A binder for this ESAT-6-like protein from Nocardiaceae has to cover a long, mostly helical surface where oily side chains lie among polar and charged ones. A loop carrying an isoleucine and a tryptophan adds an irregular edge. The chemical problem is to bury the hydrophobic groups snugly without stranding the polar ones away from water or a partner.

Target sequence: MADANIDTMLAVAAKVDGLRDQIAGQLRALRGDVDLAASGIWKGAASTTFAQVMVNWDSSAFKLENALAGISQAIKTSGVEYDQSEQDNVSSINSVAGTLNL

Starting binder: DEDIRAARKRLLQRLFDTLSRIMKDIVDIMGDDDEEVRDIKREYKRIVRDFMDDYSDLSEEEMVEMIRKLFSLFEKFVPILARKLQ

Predicted starting complex, target first:
């Protein structure tokens, strides 16, 4: 059962990494669109406020990306630990077999 | 002014399209069986709908405040994600 669980966990981790990469790309595209909009779609106080909103968003986006990376890493750590336990068992069996085949 | 207003609308549509894709991707990661995730998703949809329905009547300051609210919703996922790591 360990092999099926490990494959599922690694597939979930790969999905999360793919989505994290997509989100990072979309955050860059959004920032690019906002920078183009700095060409004058807001006036006066709204322009000043929007600039502050974007500074706060940059901070929020950074925190979000870090949290998503943490989830992906935690899944990989569990999958690697589970896979290493199964590999250790296989390696022990193979080691004994190799010794006997001397 | 009409050129600026049309350009602003096009930019806001692109902004909301991008935010909606980010929302979908985050919800796909987190699952929507969490009440807090469903609440954030519901509030996001409500704000975007109200923004687009009311666009002609919103002041620039109101528009920027609604954008601020949308962005702050995404930060709410951070503590939820932190709890899932527990």
């Amino acid at each position: 059962m360990a092999d099926a669980n490990i494959d599922t966990m690694l597939a979930v981790a790969a999905k999360v990494d793919g989505l994290r990469d997509q989100i990072a790309g979309q955050l860059r595209a959004l920032r690019g669109d906002v920078d183009l909009a700095a060409s004058g779609i807001w006036k006066g106080a709204a322009s000043t406020t929007f600039a502050q909103v974007m500074v706060n968003w940059d901070s929020s986006a950074f925190k979000l990306e870090n949290a998503l990376a943490g989830i992906s890493q935690a899944i990989k750590t569990s999958g690697v630990e589970y896979d290493q336990s199964e590999q250790d068992n296989v390696s022990s069996i193979n080691s004994v077999a190799g010794t006997l085949n001397l | 002014d009409e050129d600026i207003r049309a350009a602003r609308k096009r930019l806001l549509q692109r902004l909301f399209d991008t935010l909606s894709r980010i929302m979908k991707d985050i919800v796909d990661i987190m699952g929507d069986d969490d009440e807090e995730v469903r609440d954030i998703k519901r509030e996001y949809k409500r704000i975007v709908r109200d923004f687009m329905d009311d666009y002609s009547d919103l002041s620039e300051e109101e528009m920027v405040e609604m954008i601020r609210k949308l962005f702050s919703l995404f930060e709410k996922f951070v503590p939820i994600l932190a709890r899932k790591l527990q």

The starting design, an 86-residue minibinder, met the target with its first and third helices. In each round a script mutated the working design, the best one so far, and the variant was compared with it. All structures and binding effects described here were computed, and none was measured in a laboratory.

## Round 1: E60R, F77H and L85F

This set caused a large decrease in predicted affinity. Binder E60 had rested against target W42 and hydrogen-bonded to the K43 backbone, L85 had covered target G70 and I71, and F77 had only grazed target L64. Reversing the charge at 60 or crowding the site at 85 could have hurt, but the variant could not be placed reliably enough to tell.

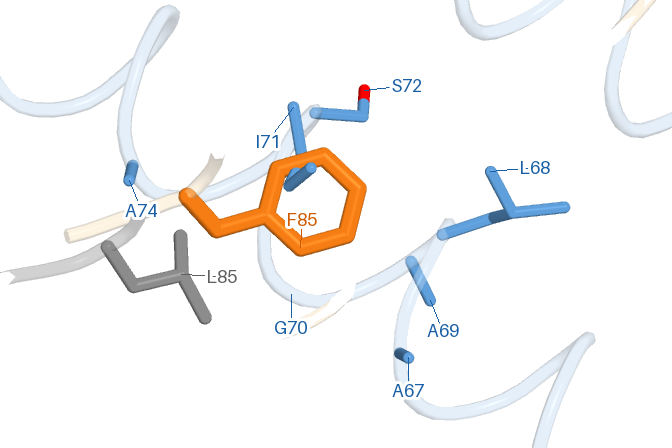
L85F overlaid on the earlier pose near target G70, I71 and A74, with the old side chain gray, the new one orange and target residues blue. Throughout, dashed lines are the polar contacts of just the one model drawn; the text goes by what most predictions agree on, which may be fewer bonds.

## Round 2: I4K, L11V and I26F

Predicted affinity decreased sharply, and the model found no convincing complex. Binder I4 had brushed the target loop around I41, L11 had lain against target D33 and A37, and I26 had met target L64. Valine has less reach than leucine and suits helices less well, while phenylalanine needs more room than isoleucine. Either could have spoiled the fit.

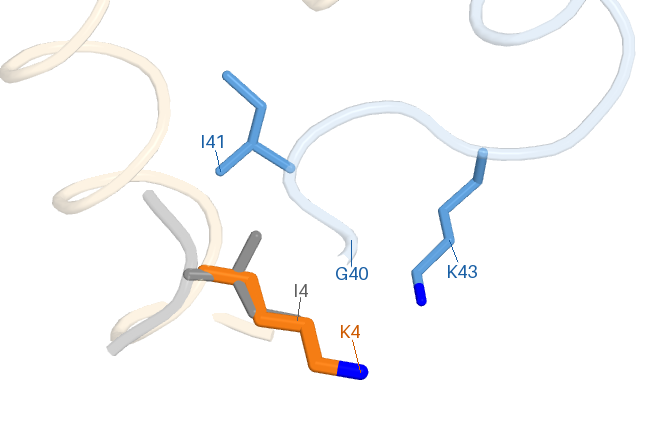
I4K superimposed on the earlier pose beside target G40, I41 and K43.

## Round 3: L12I, R21L and F71I

The result was a large decrease in predicted affinity, with no dependable pose. Binder L12 and R21 had made little or no contact, whereas F71 had spread its ring across target V53, M54 and W57. Losing that broad face is the likeliest explanation, though it was not tested alone.

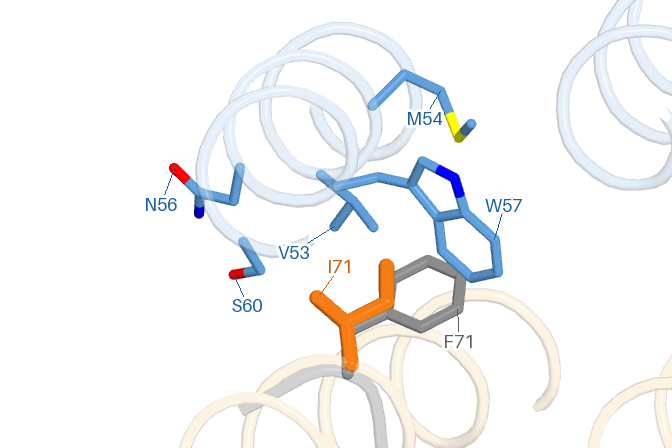
F71I with target V53, M54 and W57.

## Round 4: D25R and I26A

Together these decreased predicted affinity substantially. Arginine at binder position 25 kept aspartate's hydrogen bond to target Q22 and its contact with target L19, but lost target I23. Alanine at 26 no longer reached target L64. Binder L11 and L19 also lost contacts, suggesting that helix 1 had loosened well beyond the mutated pair.

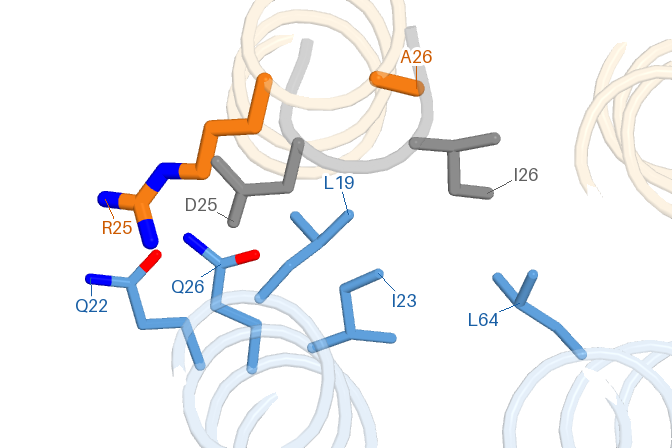
D25R and I26A among target L19, Q22, I23 and L64.

## Round 5: R21Y and E60H

Predicted affinity decreased steeply, and the binder's placement became uncertain. Its R21 had only skimmed target Q26, but E60 had engaged target W42 and K43. A carboxylate readily accepts a hydrogen bond from a backbone NH, and histidine may have been a poor substitute. The tyrosine could also have contributed.

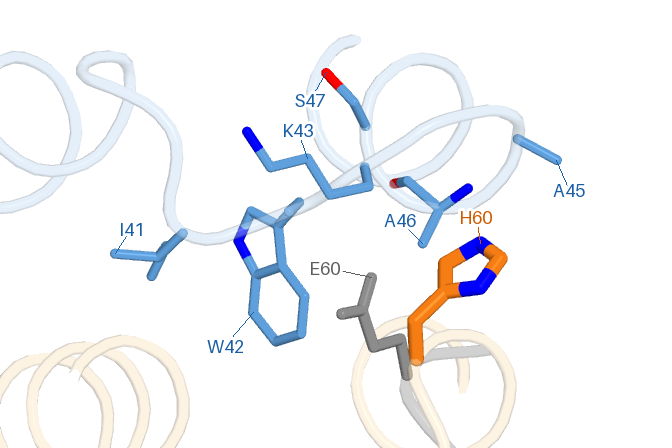
E60H laid onto the earlier pose near target W42 and K43.

## Round 6: M63E and A82E

Predicted affinity increased, and this variant became the working design. Binder M63 had simply leaned on target W42, whereas glutamate formed a hydrogen bond with it. Tryptophan is largely hydrophobic, but its ring NH can donate to a carboxylate. Binder E82 just reached target A67, which alanine had not steadily done.

Nearby, binder L11 gained contact with target W42, and binder E61 and V64 with target A46. A closer fit around the loop may explain the gain, though neither mutation can claim it alone.

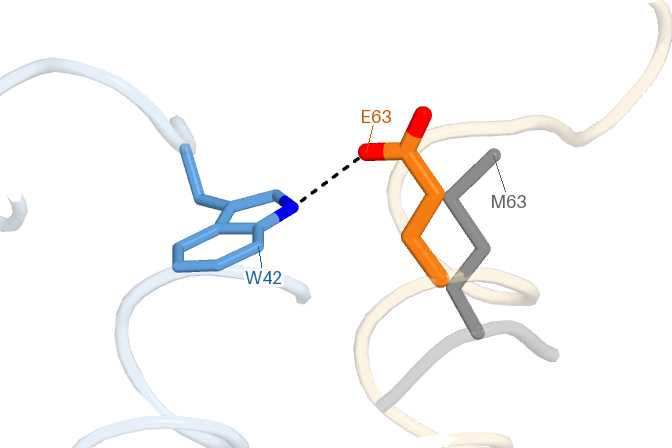
M63E next to target W42.

## Round 7: R8A and M30L

A large decrease in predicted affinity followed. Binder R8 had stretched along target I41 and W42 and hydrogen-bonded to the I41 backbone. Alanine could do neither, and only brushed target F50 in a shifted pose. The bond between binder D25 and target Q22 vanished too. Neither residue at binder position 30 made steady contact, which points toward the lost arginine.

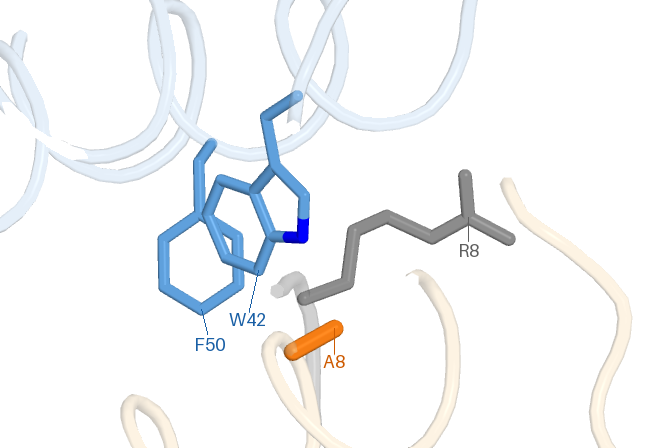
R8A near target W42 and F50, with the old binder laid onto the new pose.

## Round 8: L19I and L85I

These two swaps decreased predicted affinity. Binder I19 kept target L30 and added W57, while I85 covered target G70 and I71 as leucine had. Neighboring contacts were both gained and lost, so they offer no clear explanation. Isoleucine branches closer to the backbone than leucine, which may have strained the helices.

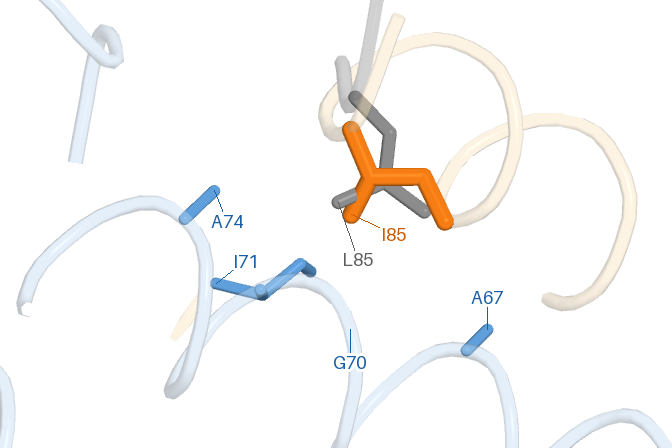
L85I beside target G70, I71 and A74.

## Round 9: A7R, L12I and M30L

This combination increased predicted affinity, and all three mutations were carried forward. Binder A7 had hardly reached target I41, but arginine lay against it, presumably using the hydrocarbon stretch of its side chain. Binder I12 now grazed target W42, and L30 still made no steady contact. Binder L11 traded target V34 for A38, while I26 eased away from target L64.

Better coverage of the loop is a plausible reason for the gain. L12I and M30L had also appeared in rounds 3 and 7, which suggests that their companions caused those losses.

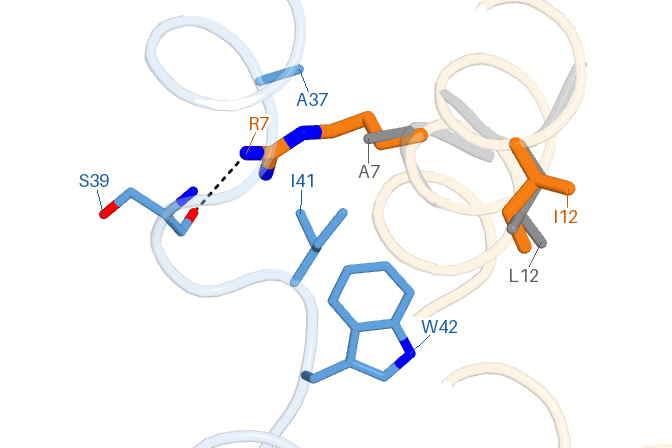
A7R and L12I near target A37, I41 and W42.

## Round 10: L30F, E61A and V64T

Predicted affinity decreased heavily. Binder F30 newly reached target L68 and I71, but A61 let go of target A46. Binder V64 had nestled among target W42, A46, T49 and F50. Threonine hydrogen-bonded to W42 and met V53, yet lost A46 and F50. Its hydroxyl may have suited this oily hollow poorly, so a new hydrogen bond need not be a net gain.

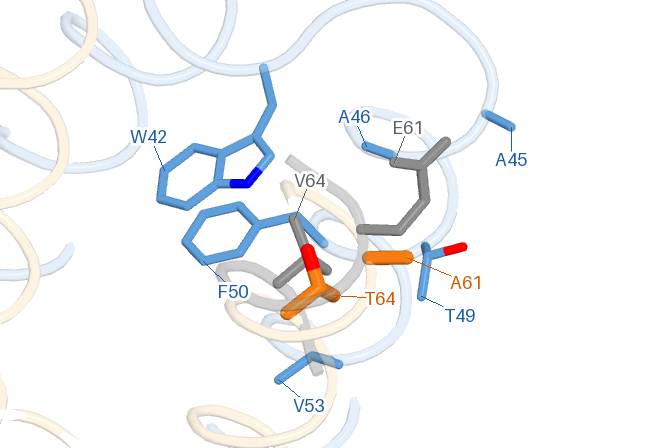
V64T and E61A with target W42, A46, T49 and F50.

## Round 11: R21K, I29V and F77N

The variant showed decreased predicted affinity. Binder K21 lay against target Q26 as arginine had, and V29 kept target L19 while adding L68. Binder N77 gave up only a faint contact with target L64. These changes do not readily explain the result, although replacing phenylalanine with a small polar residue might have weakened the binder's own packing.

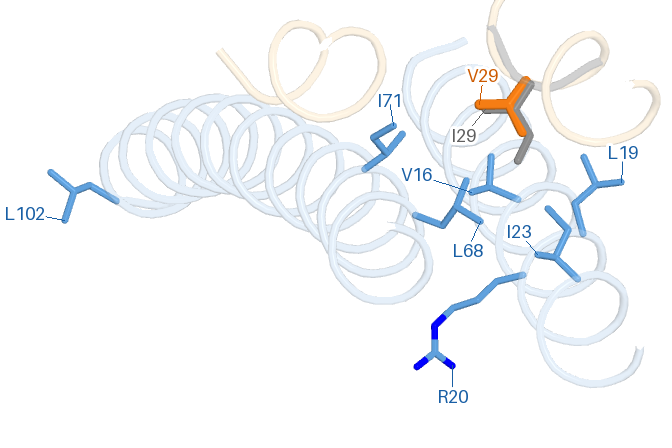
I29V among target V16, L19, I23 and L68.

## Round 12: I4F and R14K

Predicted affinity was essentially unchanged, so the working design stayed. Binder F4 extended isoleucine's contact with target I41 to include K43. Lysine at 14 lost arginine's salt bridge to target D33 and scarcely met that residue. Either both effects were small or they offset each other.

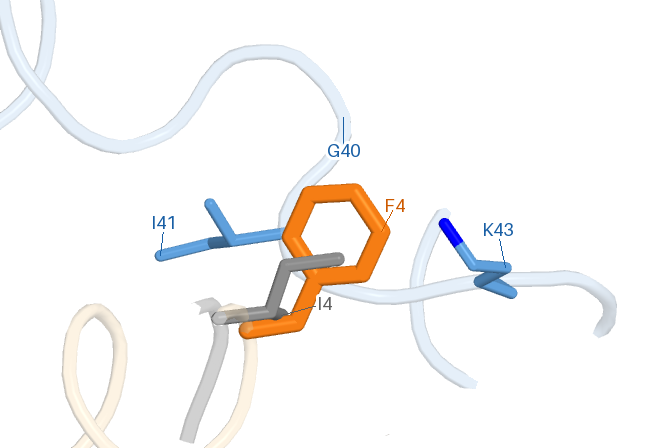
I4F beside target G40, I41 and K43.

## Round 13: R7K and L30W

This pair decreased predicted affinity. Binder K7 still rested on target I41, and W30 reached target I71, which leucine had not. Binder L11 slipped off target I41 and gained V34, but that also happened in round 12 at no evident cost. As in round 10, an aromatic residue at 30 added contact in a losing variant, perhaps because its bulk disturbed the fit.

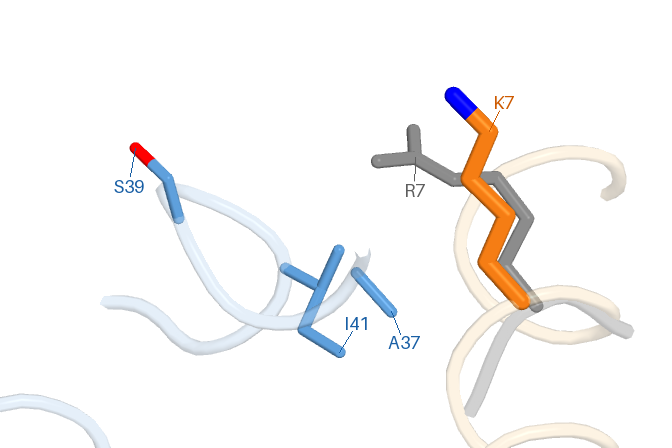
R7K near target A37, S39 and I41.

## Round 14: R7N and L81D

The decrease in predicted affinity was large. Binder N7 no longer held target I41, and D81 lost leucine's whole patch of target A67, L68 and I71. Aspartate is costly to take out of water, and those side chains offer it no polar partner. With binder L11 losing contacts as well, both ends of the interface appeared to loosen.

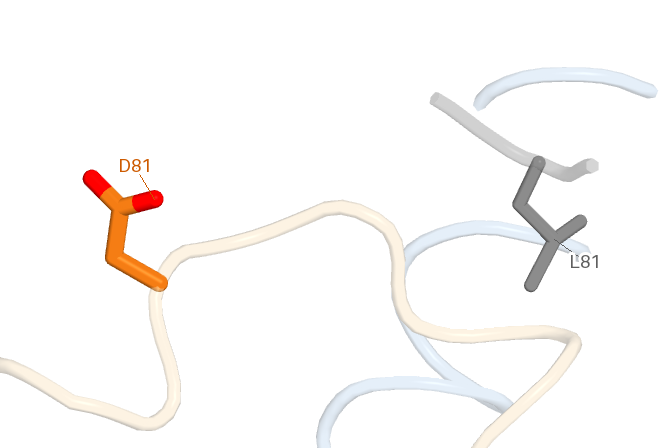
L81D, with the old binder laid onto the new pose and no target residue close enough to draw.

## Round 15: I26S, E60K and L81I

Predicted affinity decreased by a wide margin. Binder K60 stayed against target W42 but lost the hydrogen bond to the K43 backbone, since lysine's charged amine cannot accept one. Binder I81 met target L64 in place of A67, L68 and I71. Serine at 26, like isoleucine before it, made only glancing contacts. The changes at 60 and 81 are the more visible suspects.

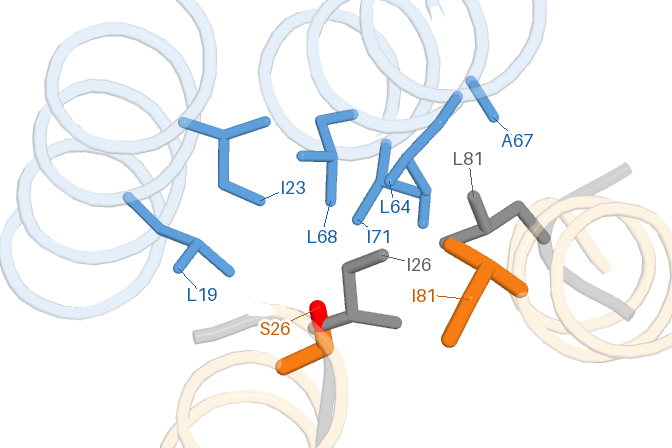
L81I and I26S with target I23, L64, A67, L68 and I71.

## Round 16: L15R and I67A

These mutations produced a severe decrease in predicted affinity and left no trustworthy pose. Binder L15 had sat against target L30, and I67 against target W42 and F50. Putting a charge on one hydrophobic patch while leaving a gap at another probably undermined the middle of the interface.

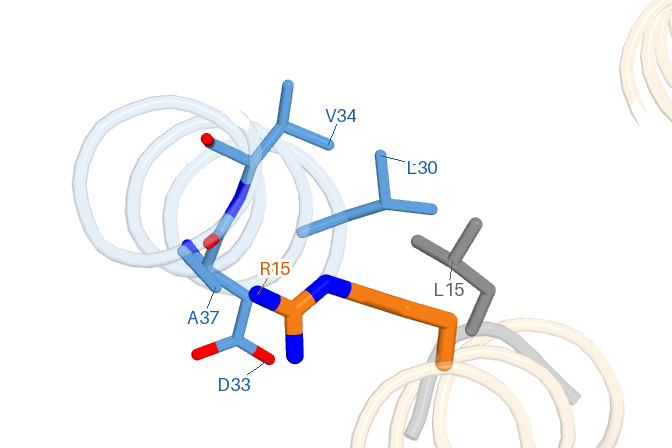
L15R overlaid on the earlier pose near target L30, D33 and V34.

## Round 17: T18F, E61Y and E63M

Predicted affinity stayed about level, and the variant was not adopted. Binder T18 had met target Q26 and L30, while phenylalanine covered A29, L30 and D33. Binder Y61 lost target A46, and methionine at 63 returned to simple packing against target W42. The hydrogen bond from round 6 was therefore dispensable in this setting, though the larger ring at 18 may have compensated.

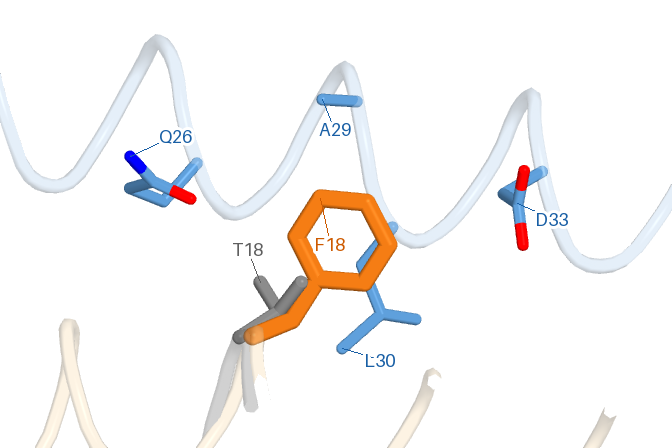
T18F with target Q26, A29, L30 and D33.

## Round 18: R8D, V64L and L81V

Predicted affinity decreased greatly. Binder D8 still touched target I41 but lost the backbone hydrogen bond and W42, and binder I4 and R7 came away from I41 too. Binder L64 lost target T49, while V81 exchanged target I71 for L64. Aspartate is short and cannot donate a hydrogen bond as arginine does, which may explain the weaker hold on the loop.

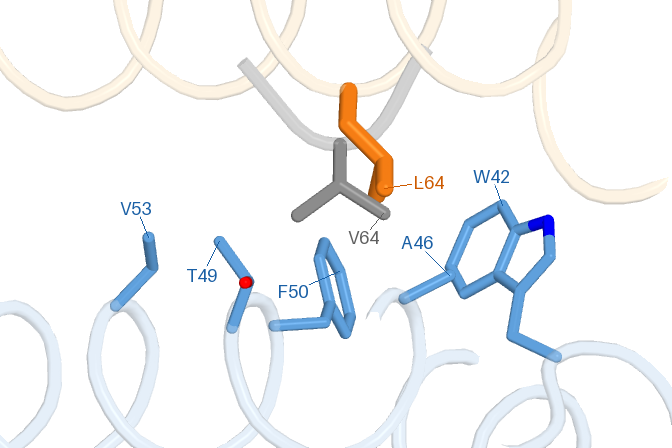
V64L among target W42, A46, T49 and F50.

## Round 19: R8W, L11V and V78D

This trio brought a large decrease in predicted affinity, without a credible pose. Binder R8 had held the target loop, L11 had spanned target D33, A37, A38, I41 and W42, and V78 had lain against target K63 and L64. Altered shapes at the loop or a charge beside target L64 could each have been responsible.

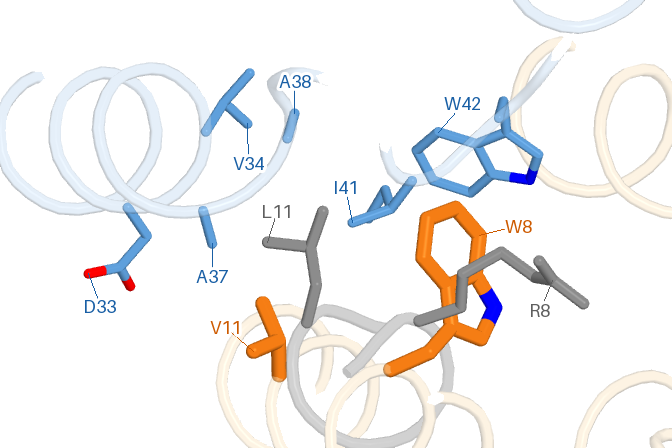
L11V and R8W superimposed on the earlier pose near target D33, A37, I41 and W42.

## What the predictions favor

The best design came from round 9 and carried A7R, L12I, M30L, M63E and A82E. Its predicted affinity was far higher than that of the start, and its interface was modelled with confidence.

Final binder: DEDIRARRKRLIQRLFDTLSRIMKDIVDILGDDDEEVRDIKREYKRIVRDFMDDYSDLSEEEEVEMIRKLFSLFEKFVPILERKLQ

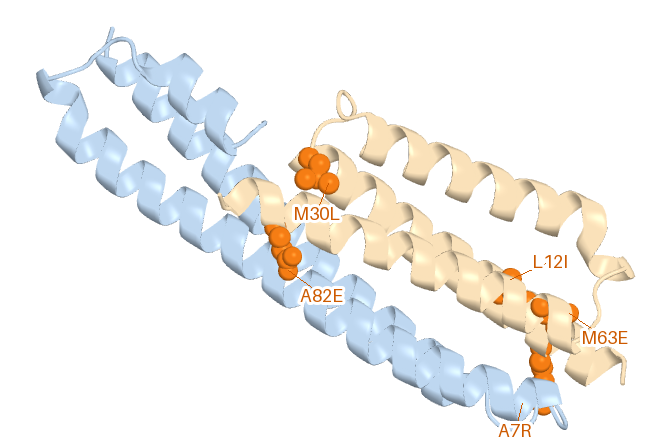
The final complex, with the target pale blue, the binder pale orange and side chains that differ from the start shown as orange spheres.

The predictions favor a binder that wraps the target's I41 and W42 loop, where both improvements added contacts. That means arginine at binder position 8 and glutamate at 60 to hydrogen-bond to the target backbone, a long side chain such as arginine at 7, and hydrophobic L11, V64 and I67. Glutamate at 63 fits here but appears replaceable.

Along the target helices, they favor binder L15 and L19 against target L30, the ring of F71 across target V53, M54 and W57, and V78, L81 and L85 over the stretch from target L64 to I71. Polar contacts line this strip, with binder D25 meeting target Q22 and binder E75 meeting target S60 and K63. Binder positions 4, 14, 18 and 61 seem more forgiving.

Because mutations always came in groups, the warnings for individual positions are inferences. The predictions argue against charges at binder positions 15, 78 and 81, smaller side chains at 11, 26, 67 and 71, aromatic bulk at 30, and replacing R8 or E60. Even swaps among leucine, isoleucine and valine often accompanied losses, so this target appears to want the right shape as well as a hydrophobic surface.